The target is a thioredoxin family protein from Candidatus Cloacimonadota.

Target sequence: MEEIKVLGSGCTKCKMLFDNAKKAAAMSTKPVSVEYVDDIDKILDFGIMVTPALVINKKVVAAGKVLSAQKILEMLN

Starting nanobody, numbered sequentially along the chain: QVQLVESGGGLVQAGGSLRLSCAASGFTFSDNAMHWYRQAPGKEREWVAAINADGSGTHYADSVKGRFTISRDNAKNTVYLQMNSLKPEDTAVYYCNVIDYSYTRKSKDYWGQGTQVTVSS

Co-folded model of the target and the binder:
Amino acid sequence: MEEIKVLGSGCTKCKMLFDNAKKAAAMSTKPVSVEYVDDIDKILDFGIMVTPALVINKKVVAAGKVLSAQKILEMLN
Amino acid sequence: QVQLVESGGGLVQAGGSLRLSCAASGFTFSDNAMHWYRQAPGKEREWVAAINADGSGTHYADSVKGRFTISRDNAKNTVYLQMNSLKPEDTAVYYCNVIDYSYTRKSKDYWGQGTQVTVSS
Repeated sequence: MEEIKVLGSGCTKCKMLFDNAKKAAAMSTKPVSVEYVDDIDKILDFGIMVTPALVINKKVVAAGKVLSAQKILEMLN
Repeated sequence: QVQLVESGGGLVQAGGSLRLSCAASGFTFSDNAMHWYRQAPGKEREWVAAINADGSGTHYADSVKGRFTISRDNAKNTVYLQMNSLKPEDTAVYYCNVIDYSYTRKSKDYWGQGTQVTVSS
């Protein structure tokens, strides 16, 4: 199971990244879970100081930017 | 309420074929990838095949590649598994699975009750 977490404060960019992550997961041929995480203690545990952030399989792959669904899909493959 | 209902299982001789169907309801079928898993007695459930939301991409476990074909009909909310050249090792309960992304916090995965496939030698 591939695992995507979007770390966000509820801002517009955070919601956009979350929607893009869901679209990427639906286009994948691997089983992918997607979670939105807004708990500040959990966000800090990843070492993140800027939201939104994208976490794939427990690894931070982007912070402070909104990746497209296609770019996220490329990182899952 | 998400529901997945598998059908098409049964008893078949080795070398034979079966076609499994999974009727889906309670979510936007065309927005989600669909998966087949199987579980043999005394073994862990294993992934078998996947098809992405629009059907443009498929992927198979090595043990079934070339013998099984996953397909979907988004107009009928149904995913299929065509199983050819069946072997006794394919004997298992086959499960349809979806990970539904429509939730605001975390995706949820759903499973059918399964359909038994028995391949005799």

All structures and binding effects here are model predictions, so experiments could tell a different story.

What does A53L+I99V+Y101F do to the nanobody? This variant is strongly disfavored by the calculation and has no reliable pose. In the parent, the starting design, A53 in CDR2 lies against target A26, while I99 in CDR3 packs against target M1, P31 and V32. Binder Y101 reaches across the target's helix and strand, hydrogen-bonding to the backbone of V32. Phenylalanine lacks the hydroxyl for that bond, valine shortens a hydrophobic contact and leucine adds bulk, so any of them could be responsible.

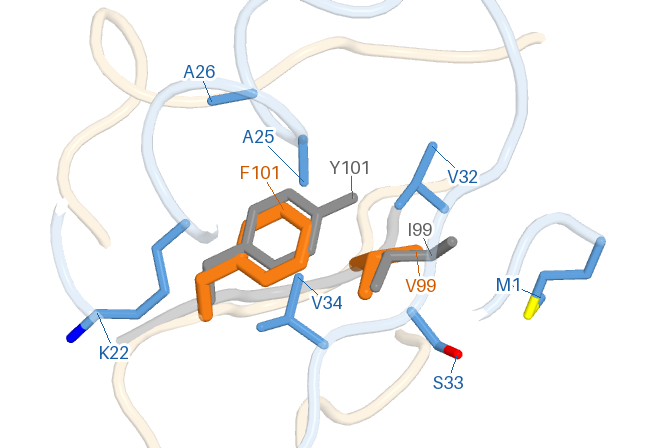
Y101F and I99V near target M1, K22, A26, V32 and V34, with old side chains in gray, new ones in orange and target residues in blue. These views use one predicted model apiece and draw its polar contacts as dashes; the description keeps to bonds found in a majority of the models.

How does A53S+T104S+K106P fare? It underperforms badly in silico, with no dependable placement on the target. The serines are modest changes, at the contact with target A26 and at a CDR3 position that only grazes target F18 and Y36. Binder K106, however, packs against target E35 and sits between residues that pair with the target's backbone. A rigid proline could distort that stretch.

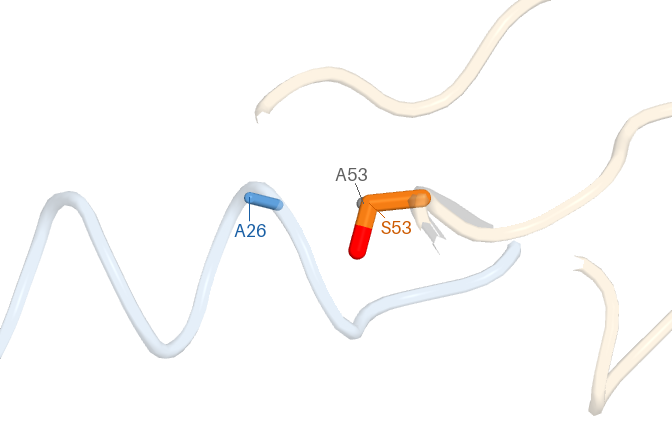
A53S beside target A26, with the variant laid onto the parent's pose.

What comes of D31V+S107T? The calculation heavily disfavors the pair and finds no convincing pose. D31 in the binder's CDR1 only brushes target A26, whereas binder S107 bonds to the backbone of target V34 through both its own backbone and its hydroxyl. Threonine keeps a hydroxyl, but its extra methyl may be hard to fit so close to the strand.

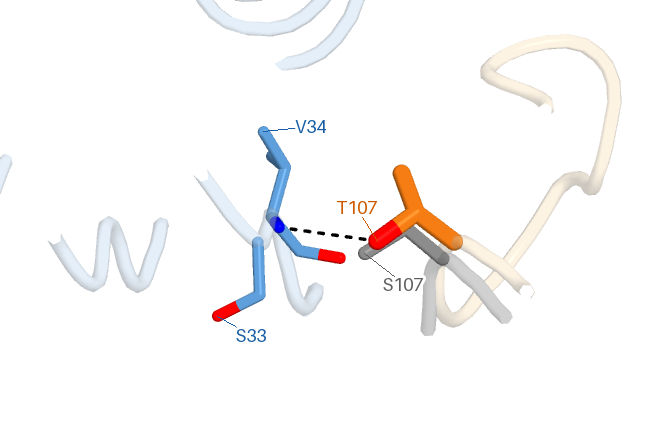
S107T next to target S33 and V34.

Does A50L+T104D change the picture? The variant plainly underperforms in silico. In CDR2, A50 packs against target T29, and leucine extends that contact along the loop to K30 and P31. Binder D104 grazes target F18 and Y36 just as threonine does. The leucine may crowd the loop, or the new charge may sit poorly near aromatic rings. Either way, touching more of the target does not guarantee a gain.

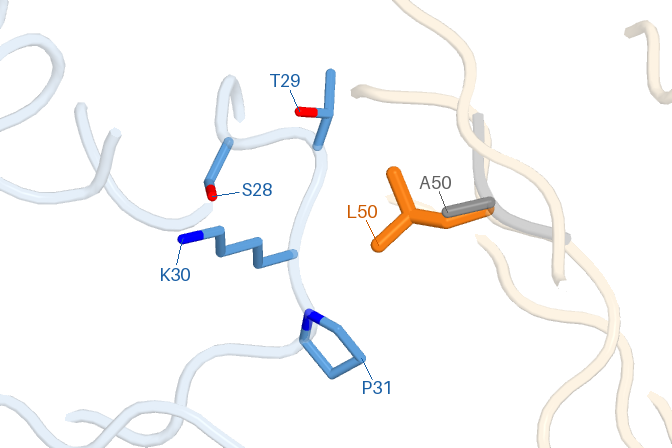
A50L against the target loop from S28 to P31.

What about N32S+Y101P? This combination is sharply disfavored by the calculation, which cannot place it with confidence. N32 in the binder's CDR1 has only a glancing contact with target A26. Y101 in CDR3 packs against target K22, A25, A26, V32 and V34, and its backbone bonds to K22. Proline removes the aromatic ring and constrains the backbone, making it the likelier cause.

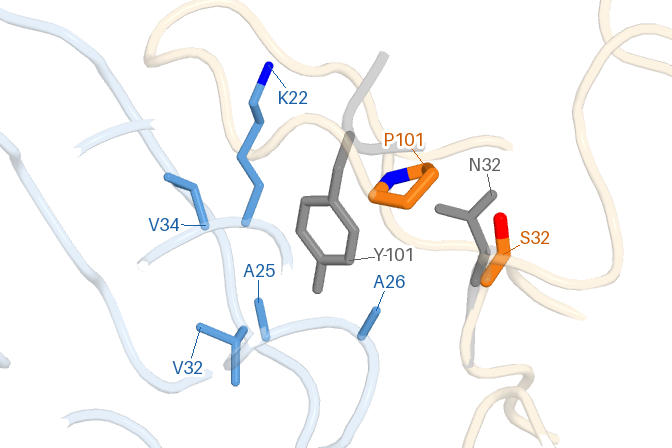
Y101P and N32S laid onto the parent's pose, with target K22, A25, A26, V32 and V34.

Where does A33G+S56G+R105Y lead? It is clearly disfavored by the calculation. Binder Y105 keeps the backbone bond to target Y36 and packs against Y36 and D38, but arginine's salt bridge to D38 becomes a hydrogen bond. Binder G33 no longer grazes target S28, and position 56 stays free of steady contacts. Elsewhere, binder N52 lets go of target M27 and binder A50 of target T29, while binder W47 and H59 pick up target P31 and K30, respectively. The lost charge pair and the shifted CDR2 contacts are both plausible costs.

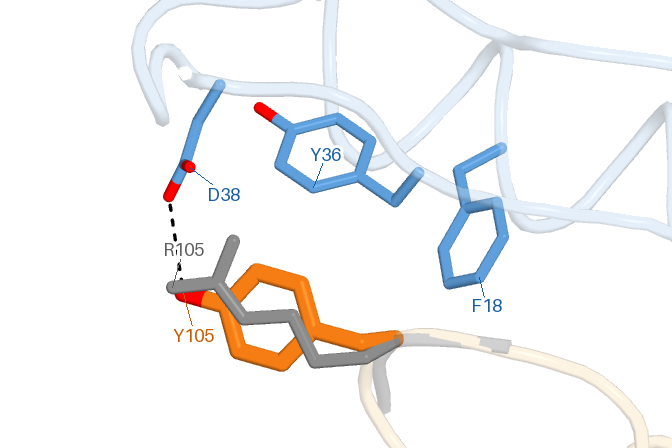
R105Y near target F18, Y36 and D38.

What happens with A53N+Y101H+D109S? The variant clearly outperforms the parent in silico and takes its place. Binder N53 retains alanine's backbone bond and packing with target A26, and position 109 in CDR3 has no steady contact before or after. Binder H101 keeps the backbone bond to target K22 and packs against K22 and A25, but gives up tyrosine's contacts with A26, V32 and V34. Meanwhile, binder S107 gains packing against target S33. A smaller ring may let CDR3 settle better along the strand, though no single substitution can take the credit.

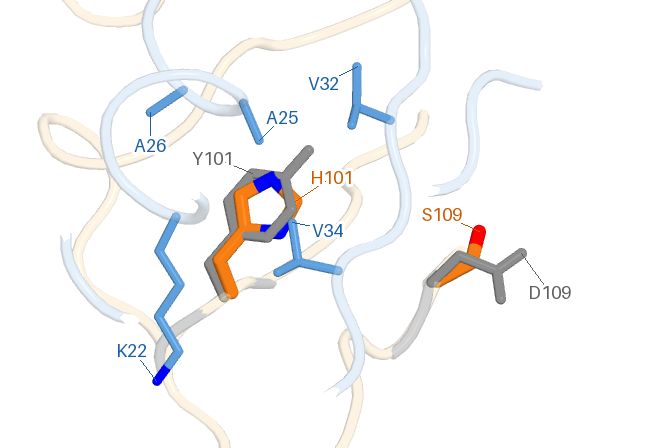
Y101H and D109S, shown with target K22, A25, A26, V32 and V34.

How does this parent respond to H101Y+S107A? The result underperforms by a wide margin in silico and lacks a trustworthy pose. Tyrosine replaces the histidine against target K22 and A25, while alanine removes the hydroxyl that bonds to the backbone of target V34. Since the starting design docks with tyrosine, the missing hydroxyl is a reasonable suspect, although the reversal may also contribute.

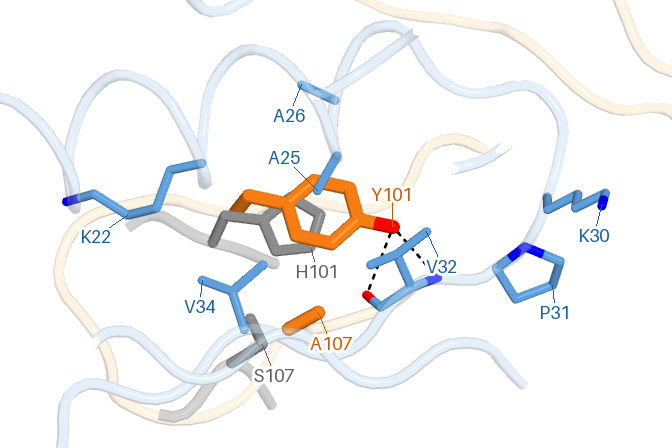
H101Y and S107A, with target residues including K22, A25, V32 and V34.

What is the effect of H59L+S107V? The calculation strongly disfavors it, and no reliable complex emerges. Leucine replaces a polar CDR2 ring that packs against target T29. At binder position 107, valine is branched and cannot make serine's side-chain bond to target V34. Together with the threonine and alanine variants, this suggests a need for both small size and a hydroxyl.

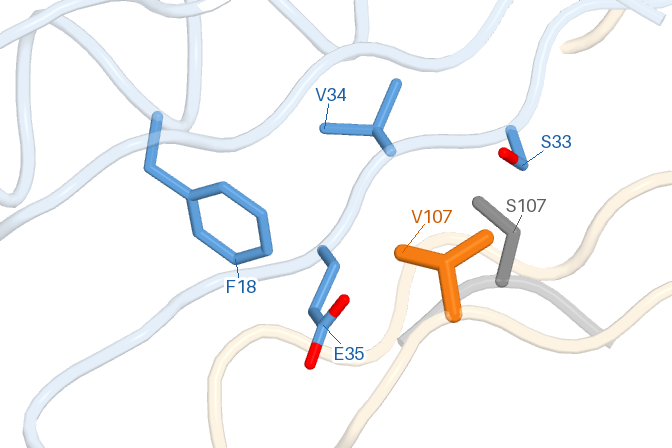
S107V beside target S33, V34 and E35, with F18 also drawn.

How does N53A+D54I+I99Q compare? It severely underperforms in silico, leaving the pose uncertain. Alanine at binder position 53 already contacts target A26 in the starting design, and neighboring D54 has no steady partner. Binder I99 sits among the hydrophobic target residues M1, P31 and V32, where a polar glutamine is probably a poor match.

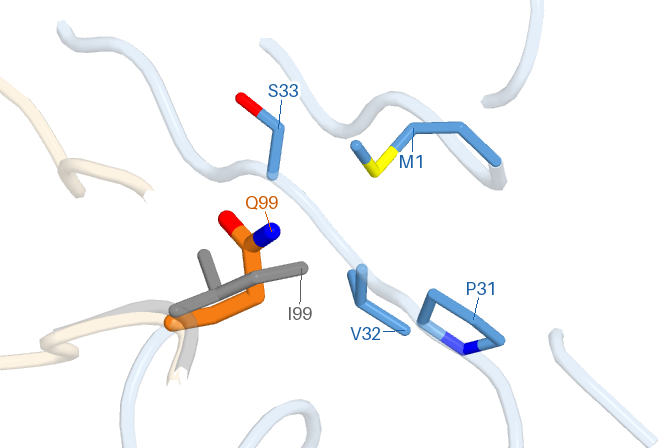
I99Q laid onto the parent's pose, near target M1, P31, V32 and S33.

What does G57A+T104S bring? This pair is clearly favored by the calculation and becomes the parent. Position 57 in CDR2 skims target T29 before and after, and position 104 in CDR3 still skims target F18 and Y36. The contacts do not explain the gain, though alanine might steady CDR2 by limiting its flexibility. T104S also appears in the earlier variant with K106P, a reminder that a combination's outcome need not apply to each member.

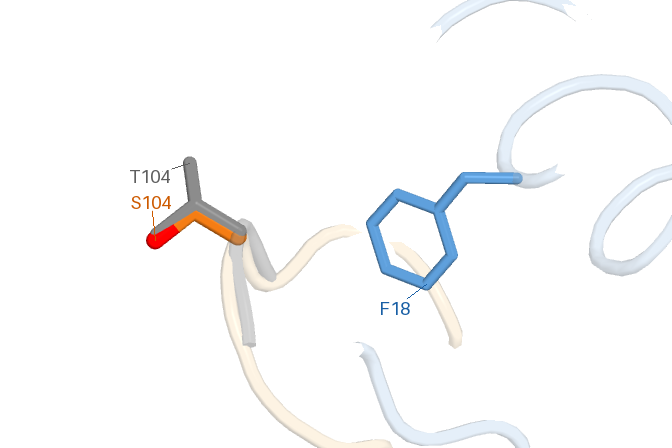
T104S near target F18.

And N53S+S109N? The calculation rates it about level with the parent, which is retained. Binder S53 preserves the backbone bond and packing with target A26 and adds a side-chain bond to that residue's backbone. Binder N109 just reaches target M1. These additions bring no net predicted benefit, but they suggest that serine is tolerated at position 53.

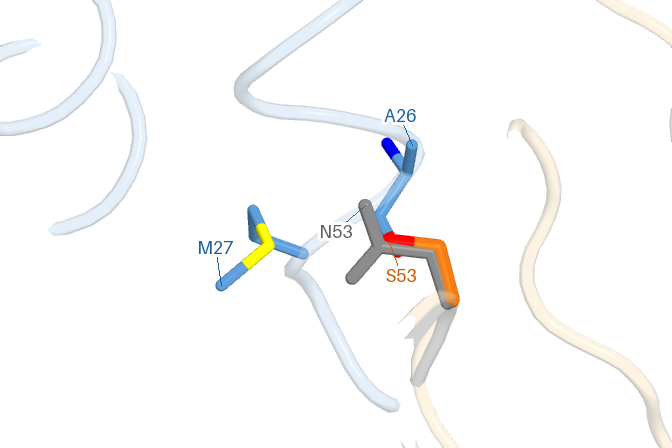
N53S beside target A26 and M27.

What follows from D31I+S104W? The variant markedly underperforms in silico. Both larger side chains remain peripheral, with binder I31 grazing target A26 and binder W104 grazing target F18 and Y36. Binder H101 and Y103, however, lose their backbone hydrogen bonds to target K22. The tryptophan may displace this part of CDR3 without gaining useful packing, though the CDR1 change could matter too.

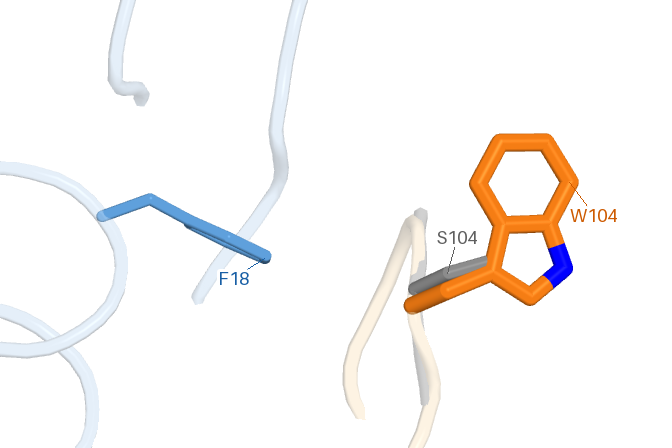
S104W near target F18.

How does H101Y+K106P turn out? It is heavily disfavored by the calculation, with no credible pose. The larger ring returns beside target K22 and A25, and proline replaces the lysine that lies against target E35. Both variants containing K106P lose their pose, consistent with proline disrupting the backbone pairing. So do both containing H101Y, so the effects cannot be separated.

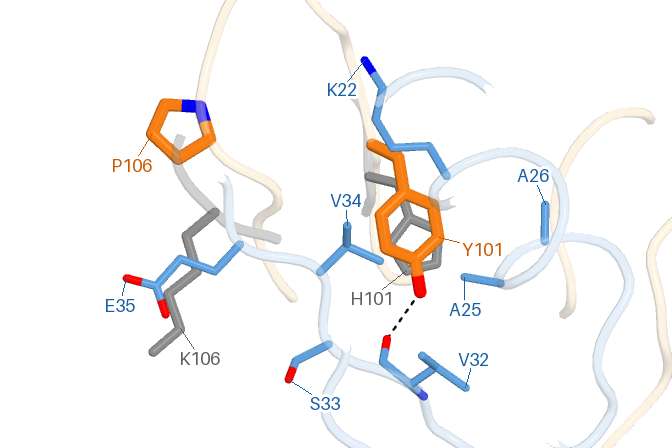
H101Y and K106P, with target K22, A25, A26 and V32 through E35.

What happens under S102E+S107V? The design greatly underperforms in silico and cannot be docked with confidence. Binder S102 only brushes target K22, and a glutamate there could in principle pair with the lysine. Any such benefit fails to show alongside valine at binder position 107, which again removes the hydroxyl bond to target V34.

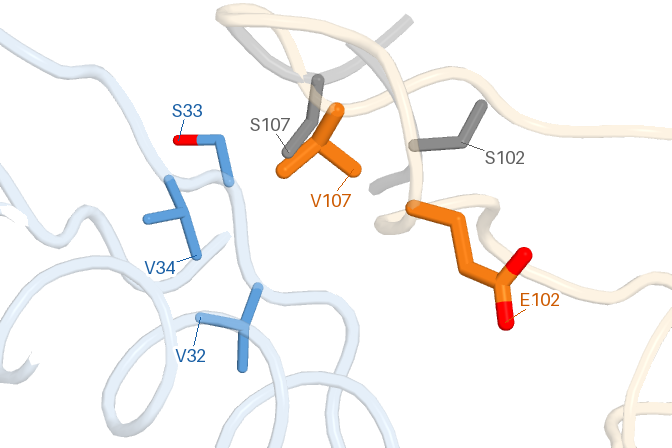
S107V and S102E, shown with target V32, S33 and V34.

What does I99L+R105K do? The calculation strongly disfavors this conservative pair. Binder L99 still packs against target M1, P31 and V32, and binder K105 keeps both the backbone bond to target Y36 and the salt bridge to D38. The contacts leave the drop unexplained, although isoleucine's branching or arginine's broad charged group may give a better fit.

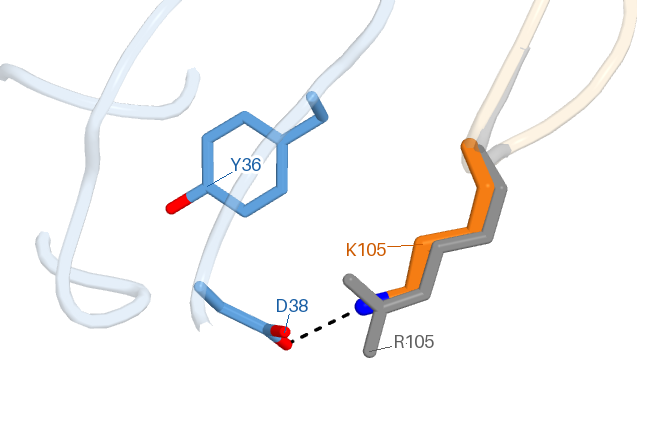
R105K beside target Y36 and D38.

The best design overall carries A53N+G57A+Y101H+T104S+D109S. It far outperforms the starting nanobody in silico, and its interface is predicted with confidence.

Final sequence: QVQLVESGGGLVQAGGSLRLSCAASGFTFSDNAMHWYRQAPGKEREWVAAINNDGSATHYADSVKGRFTISRDNAKNTVYLQMNSLKPEDTAVYYCNVIDHSYSRKSKSYWGQGTQVTVSS

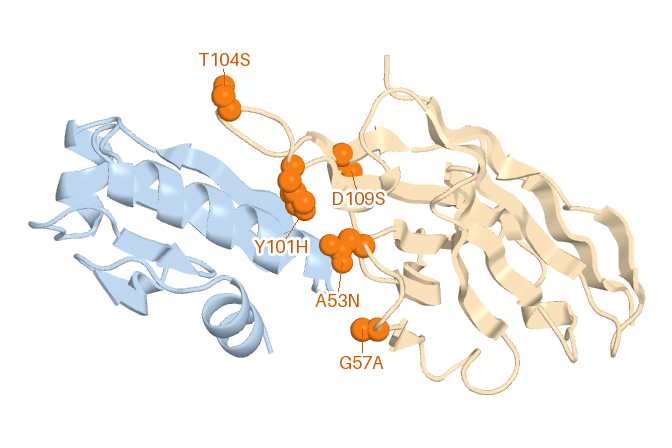
The final complex, with the target in pale blue, the binder in pale orange and side chains that differ from the start as orange spheres.

The predictions favor a binder whose CDR3 runs along the target's strand, with R105 and S107 pairing with the backbone of target Y36 and V34. They favor arginine at 105 to meet target D38, lysine at 106 against target E35, and a small hydroxyl-bearing serine at 107. Isoleucine at binder position 99 suits the hydrophobic patch of target M1, P31 and V32. At the helix, the preferred design has histidine at 101, with backbone bonds from binder H101 and Y103 to target K22.

Beside this, binder N52 holds target M27, and a small or polar residue at 53, such as asparagine or serine, meets target A26. Binder H35, A50 and H59 cover target P31 and T29, and the best design has compact side chains at 57 and 104. The predictions argue against proline at binder positions 101 and 106, replacing I99, R105 or S107, and adding hydrophobic bulk at 31, 50 or 104. Because every variant combines substitutions, these preferences are inferences from the overall pattern.